User: A lone tryptophan sits on a strand in the binding site of RspV, a negative regulator of type III secretion from Pseudomonas. Here are that target and a 63-residue minibinder.

Target: MSFSVHSVSTRQAFQKNIIAGIATYWEIAPGIEFCLRREPHSVGLALQIQSQALRANQIQHALERRFAQPADYAQLFVFLDPQRALVVWQALPDAPLSTELLDEIQSRQLSLLGLEDLDDYSATY

Starting binder: MTEEEKEAALDKLFDSLHEDVQSLPLRFHEAKGSNKERARVDAELTMVFGKYLRLIVEIKNAP

Predicted starting complex, target first:
């Protein structure tokens, strides 16, 4: 299967594309992005920090929060990919997607990485 | 451990984390239709992250 990734610059455009099932990417800060990641068995929403934007101990701090507060961060997967990007991924549910659901997932992903200040409201201002 | 040795150990550990994490999304996806089984798989995921957290700290603090 082949696909292309569409770049967008706003929360609204990103969420519209995700709801439509369109592979899309939204850089909210240099080297920090939301994207749709397709897997053979599932599709999910990822928040990624590229290796050049990764801060010291950032993966350790994310794992600390994920382990200490499992109910708050349930279903979130945390890992480094082969290019050493820090990825926080969640499978999208089979149920219809909404902007409210995506807001909730994205807020939890940002919180897990300590990036609350990059909330879409601040970025789109 | 030297800083170079710590760096190499962390690289191997992060590769292993990625491999372990990739196997669990399939099991989580296969547990669809059962909230109990999804919660159980999520508990396993949490334990995996606790394991890797401990190993990261041990490597960083190695004498």
């Amino acid at each position: 299967m082949s696909f292309s990734v569409h770049s967008v610059s706003t929360r609204q455009a990103f969420q519209k594309n995700i709801i439509a099932g369109i592979a899309t990417y939204w850089e909210i800060a240099p080297g920090i992005e939301f994207c749709l990641r397709r897997e053979p068995h599932s599709v999910g929403l990822a928040l990624q920090i590229q290796s050049q934007a990764l801060r010291a101990n950032q993966i350790q701090h994310a794992l600390e929060r994920r382990f200490a507060q499992p109910a708050d961060y349930a279903q979130l997967f945390v890992f480094l990919d082969p290019q050493r990007a820090l990825v926080v991924w969640q499978a999208l549910p089979d149920a219809p997607l909404s902007t409210e659901l995506l807001d909730e997932i994205q807020s939890r992903q940002l919180s897990l990485l300590g990036l609350e200040d990059l909330d879409d409201y601040s970025a789109t201002y | 451990m030297t800083e170079e040795e710590k760096e190499a150990a962390l690289d191997k550990l992060f590769d292993s984390l990625h491999e372990d994490v990739q196997s669990l999304p399939l099991r989580f996806h296969e547990a669809k239709g059962s909230n109990k089984e999804r919660a159980r798989v999520d508990a396993e995921l949490t334990m995996v992250f606790g394991k890797y957290l401990r190993l990261i700290v041990e490597i960083k603090n190695a004498p």

How are variants compared?

Expert: Each is made from the reference, the best design so far, and ranked against it. All structures and effects on binding are computed predictions, not measurements.

User: In the binder's first helix, Val21 rests on target Phe79. What does V21A do?

Expert: It comes out far behind in the prediction. Alanine still reaches Phe79, but probably covers too little of the ring.

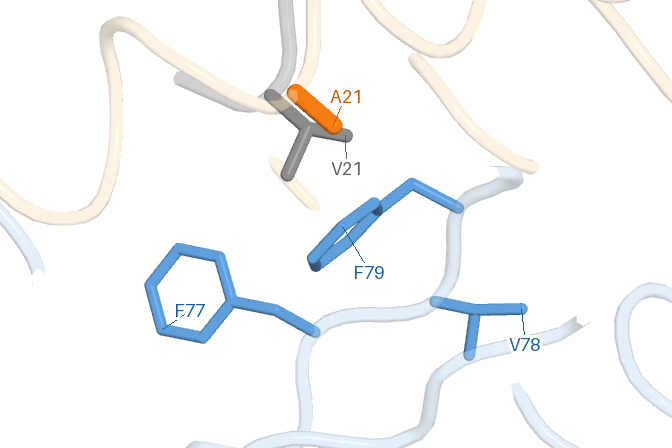
V21A near target Phe77, Val78 and Phe79, with the old side chain gray, the new one orange and target residues blue. Here and below, any dashes link polar atoms that lie close in one sampled model; the description keeps to bonds found in a majority of the models.

User: In the second helix, Asp42 forms a salt bridge with target Arg66, touches Ala74 and hydrogen-bonds to the Gln75 backbone. Binder Ile56 meets target Gln60. What about D42Y with I56Y?

Expert: The pair falls far behind. No reliable binding arrangement emerges, so contacts cannot show which mutation is responsible.

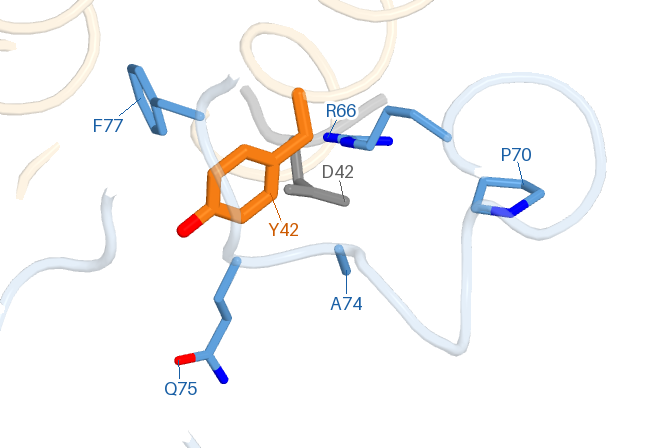
D42Y beside target Arg66, Ala74 and Gln75.

User: Binder Phe49, midway along the second helix, lies against target Leu63, Arg66, Phe77 and Val78. How does F49S fare?

Expert: It comes out far ahead in the prediction and becomes the reference. Serine touches target Leu63, Arg66 and Phe67. Elsewhere, binder Phe14 gains target Arg84, binder Leu53 trades target Leu63 for Gln60, and binder His29 loses its hydrogen bond to target His41. The bulky ring may have kept the helices from settling.

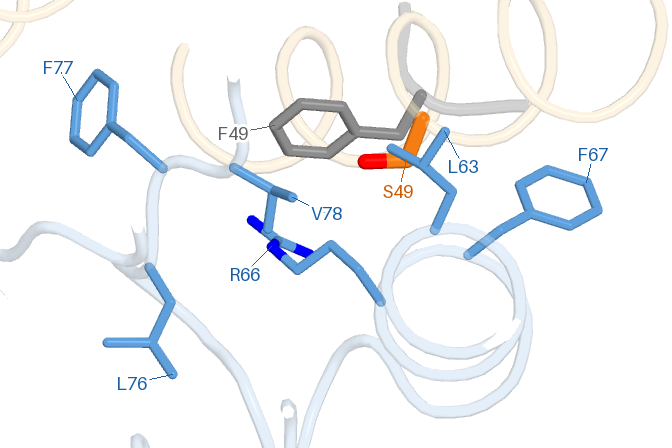
F49S among target Leu63, Arg66, Phe67 and Phe77.

User: Nearby, binder Thr46 hydrogen-bonds to target Arg66 and touches Phe67 and Pro70. And T46E?

Expert: The prediction is about level, so threonine stays. Glutamate keeps both ring contacts without the hydrogen bond, suggesting that bond is dispensable.

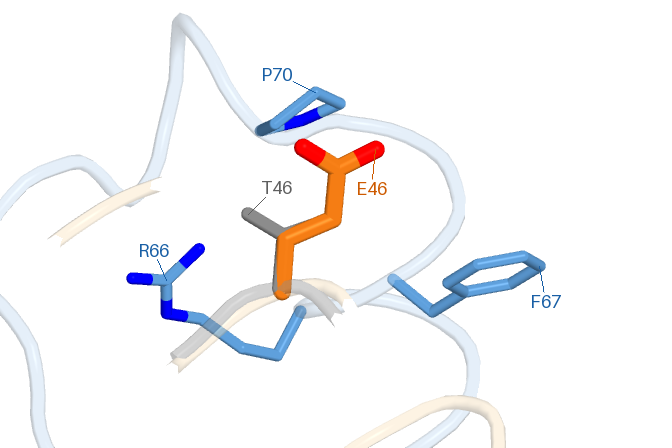
T46E with target Arg66, Phe67 and Pro70.

User: What if I56T alters the binder's contact with target Gln60?

Expert: That variant lands far behind, with no dependable placement on the target. Threonine is branched like isoleucine but smaller and polar, so this spot may need a nonpolar surface.

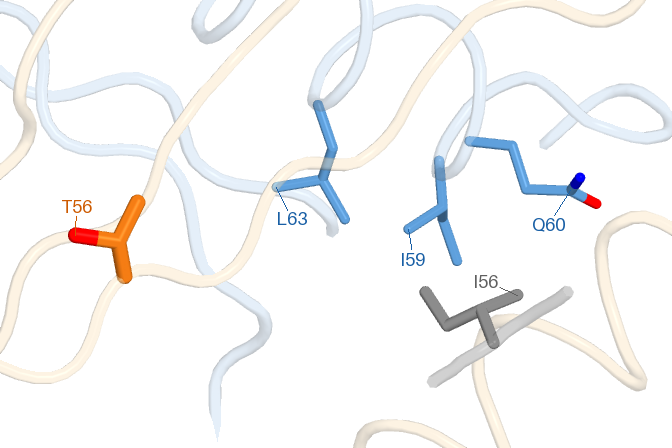
I56T laid onto the earlier design's pose, near target Ile59, Gln60 and Leu63.

User: Leu26, in the first helix, touches His41 in a target loop. Does L26R matter?

Expert: It ranks about even and is not kept. Arginine also lies against His41, perhaps using its long stem as leucine's substitute.

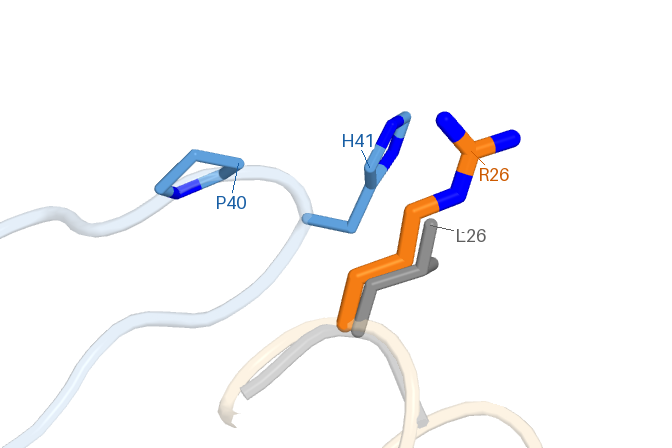
L26R beside target Pro40 and His41.

User: How about D42Q, at the binder aspartate that engages target Arg66, Ala74 and Gln75?

Expert: The prediction puts it behind. Glutamine keeps Ala74 and makes a backbone hydrogen bond with Arg66, but the salt bridge and the Gln75 bond disappear. A short, charged side chain probably serves both partners better.

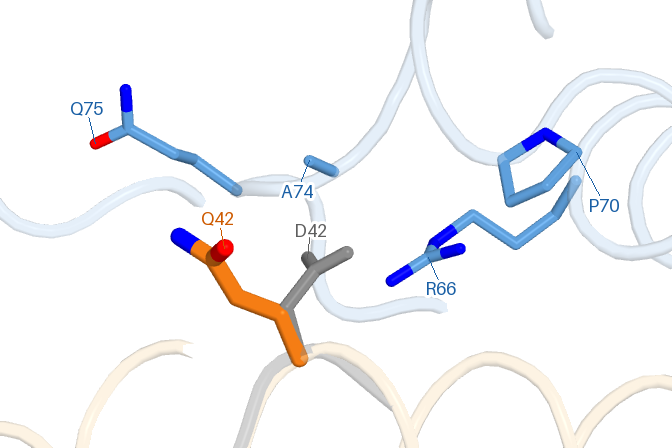
D42Q with target Arg66, Ala74 and Gln75.

User: First-helix Asp15 pairs with target Arg84, while second-helix Tyr52 only grazes target Leu63. What comes of D15V plus Y52R?

Expert: Together they come out far behind, and the complex cannot be modelled with confidence. Removing a salt bridge could contribute, but neither mutation is tested alone.

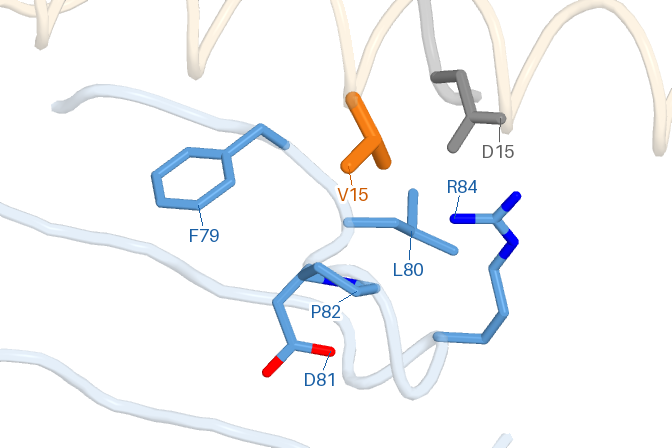
D15V laid onto the earlier design's pose, near target Asp81, Pro82 and Arg84.

User: And D42Y alone, replacing the binder's partner for target Arg66 and Gln75?

Expert: It trails the reference by a wide margin. Tyrosine leans on target Ala74 and Gln75, but that packing apparently cannot replace aspartate's salt bridge and hydrogen bond.

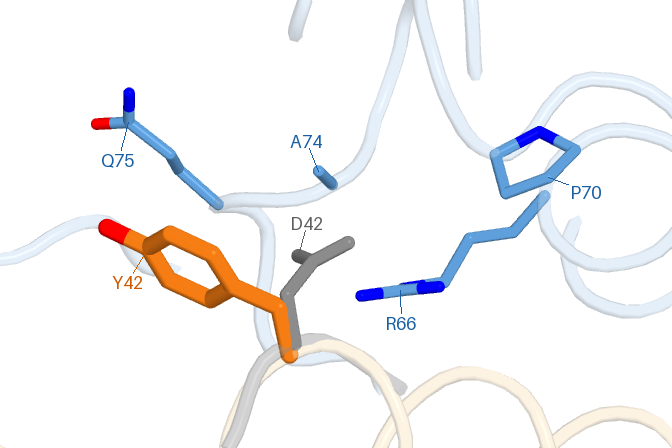
D42Y near target Arg66, Pro70, Ala74 and Gln75.

User: Phe14, in the first helix, nestles against target Ile59, Leu80 and Arg84. What happens with F14N?

Expert: This comes out far behind in the prediction. Asparagine retains only Leu80, and binder Asp11 loses its backbone hydrogen bond with target Arg84. A small amide seems unable to span this largely hydrophobic patch.

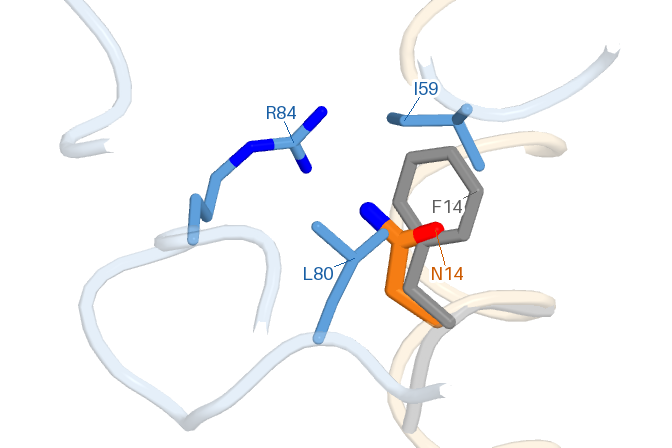
F14N with target Ile59, Leu80 and Arg84.

User: Binder Val21 now touches both target Phe77 and Phe79. Where does V21R rank?

Expert: Behind the reference. Arginine keeps Phe79 and forms a salt bridge with target Glu39, but loses Phe77 and approaches the like charge of target Arg37. Those costs may outweigh the new pairing.

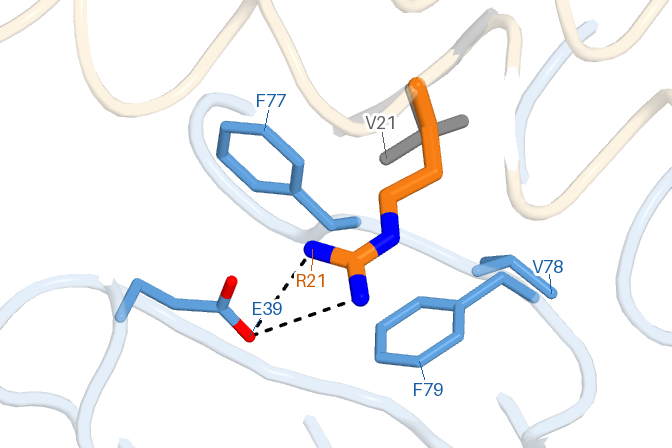
V21R near target Glu39, Phe77 and Phe79.

User: On the second helix, Leu45 contacts target Phe77, and Leu53 contacts target Gln60 and Glu64. What do L45A and L53A do together?

Expert: They come out ahead, joining F49S in the reference. Ala45 still touches Phe77, while Ala53 meets target Leu63 and Glu64. Binder Leu17 gains target Leu63, binder Met47 takes over from Ser49 against target Phe67, and binder His29 regains its hydrogen bond. Smaller side chains may let the helix sit closer, though neither mutation can be credited separately.

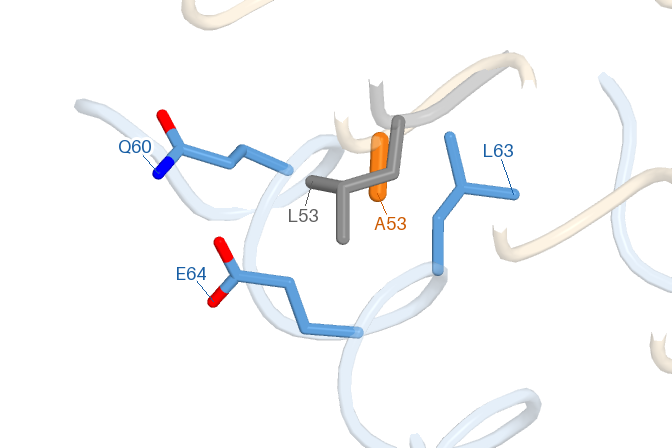
L53A beside target Gln60, Leu63 and Glu64.

User: Binder Val41 touches target Phe77, next to binder Asp42 and its bonds to target Arg66 and Gln75. What about V41M with D42L?

Expert: The prediction places them far behind. Methionine finds no lasting contact, and leucine keeps only target Ala74. Losing aspartate's polar bonds fits the other results at that position, but methionine may share the blame.

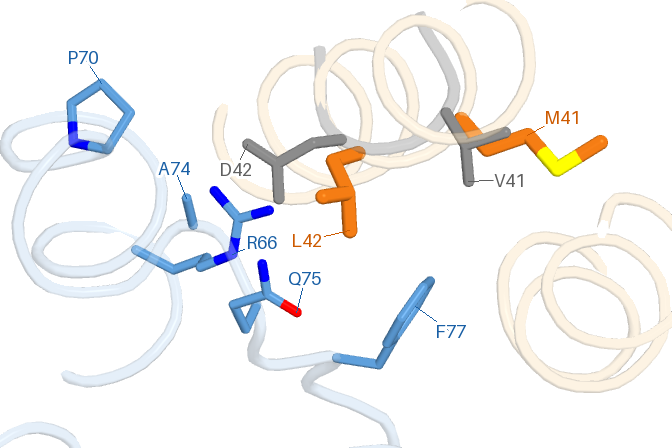
D42L and V41M with target Arg66, Ala74, Gln75 and Phe77.

User: First-helix Leu17 lies against target Leu63 and Phe79. How does L17F compare?

Expert: It comes out roughly level, so leucine remains. The ring adds target Val78 and Leu80, while binder His18 loses Phe79, so gains and losses may cancel.

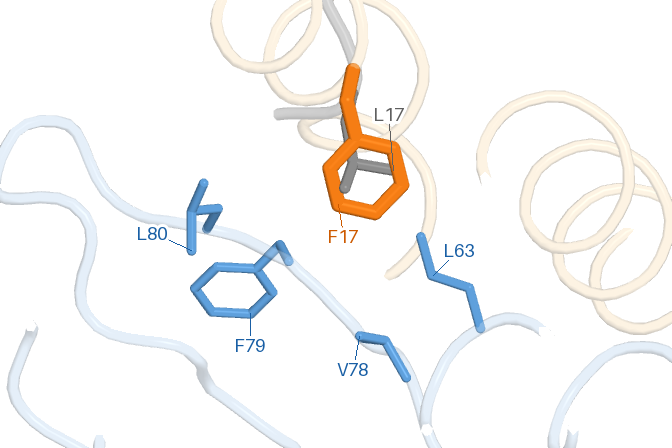
L17F among target Leu63, Val78, Phe79 and Leu80.

User: First-helix Leu24 covers target Phe77, and Lys32 in the binder's loop touches target Asp94. What follows from L24S with K32I?

Expert: The variant drops far behind. Neither new residue holds a stable contact, and the binder shifts, losing contacts with target Trp89 and Gln75 and the salt bridge from its Arg38 to Asp94. Uncovering Phe77 is a plausible cause, though the two effects cannot be separated.

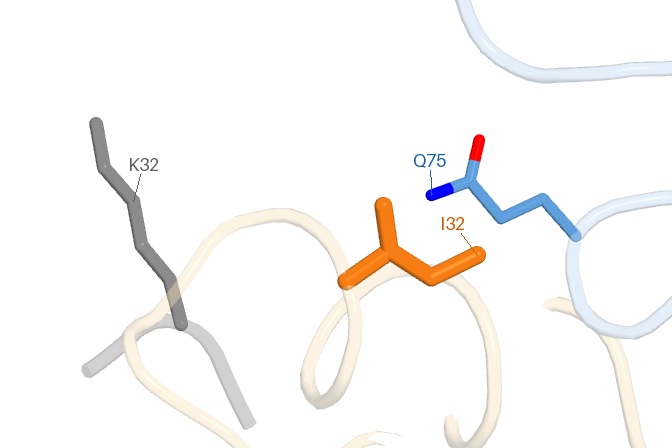
K32I near target Gln75, with the old binder laid onto the new pose.

User: Back at binder Ile56, against target Gln60, what does I56V do?

Expert: The prediction is essentially unchanged, and isoleucine stays. Valine only brushes Gln60. Since similarly sized threonine fell far behind, nonpolar character probably matters more than reach.

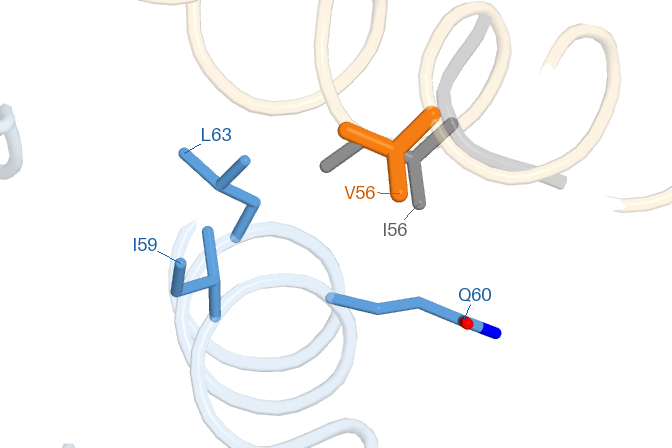
I56V beside target Ile59, Gln60 and Leu63.

User: And F14R, where the binder's ring meets target Ile59, Leu80 and Arg84?

Expert: It comes out behind. Arginine keeps only Leu80, and target Arg84 loses its backbone hydrogen bond with binder Asp11 and its salt bridge with binder Asp15. Reduced packing and an added positive charge near Arg84 may both contribute.

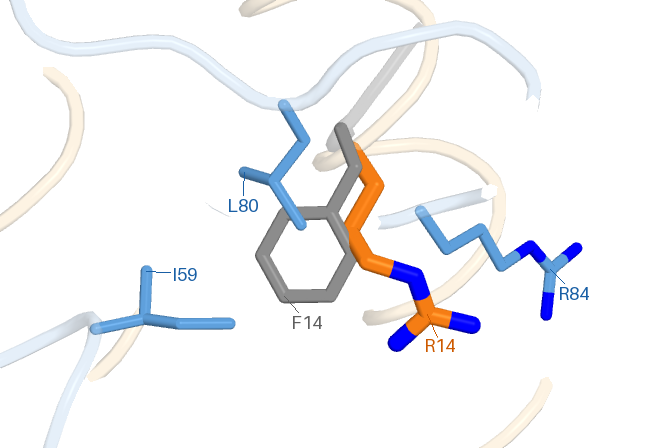
F14R with target Ile59, Leu80 and Arg84.

User: What about L26E, at the binder leucine touching target His41?

Expert: It about ties with the reference and is not carried forward. Glutamate touches His41 just as leucine and arginine do, suggesting little preference for charge here.

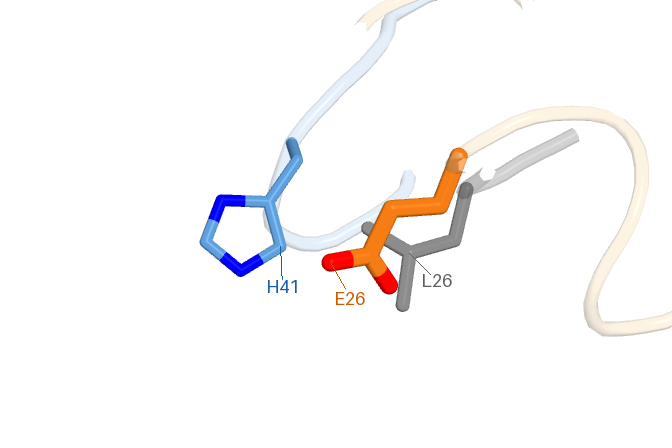
L26E beside target His41.

User: Which design is best overall?

Expert: The one carrying L45A, F49S and L53A. It comes out far ahead of the start, with a confidently predicted interface.

Final binder: MTEEEKEAALDKLFDSLHEDVQSLPLRFHEAKGSNKERARVDAEATMVSGKYARLIVEIKNAP

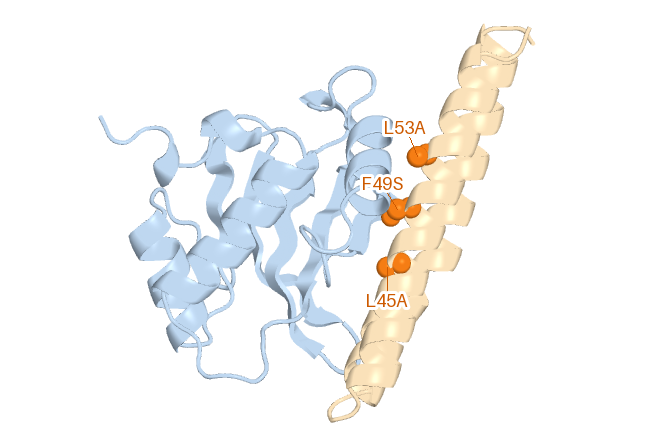
The final complex, with the target pale blue, the binder pale orange and the side chains changed by L45A, F49S and L53A as orange spheres.

User: What does this target want from a binder?

Expert: The predictions favor a hydrophobic first helix over the target's strands: an aromatic ring at binder position 14 against target Ile59 and Leu80, valine at 21 against target Phe77 and Phe79, and probably leucine at 24. Binder Asp11 and Asp15 pair with target Arg84, though neither is tested alone.

On the second helix, they favor aspartate at 42 for target Arg66 and the Gln75 backbone, a small residue at 49, alanines at 45 and 53 taken together, and a nonpolar branched residue at 56. Binder positions 17, 26 and 46 tolerate the substitutions tried.

For predicted binding, avoid replacing binder Asp42, putting a bulky ring at 49, shrinking the side chain at 21, or placing polar residues at 14, 21 or 56.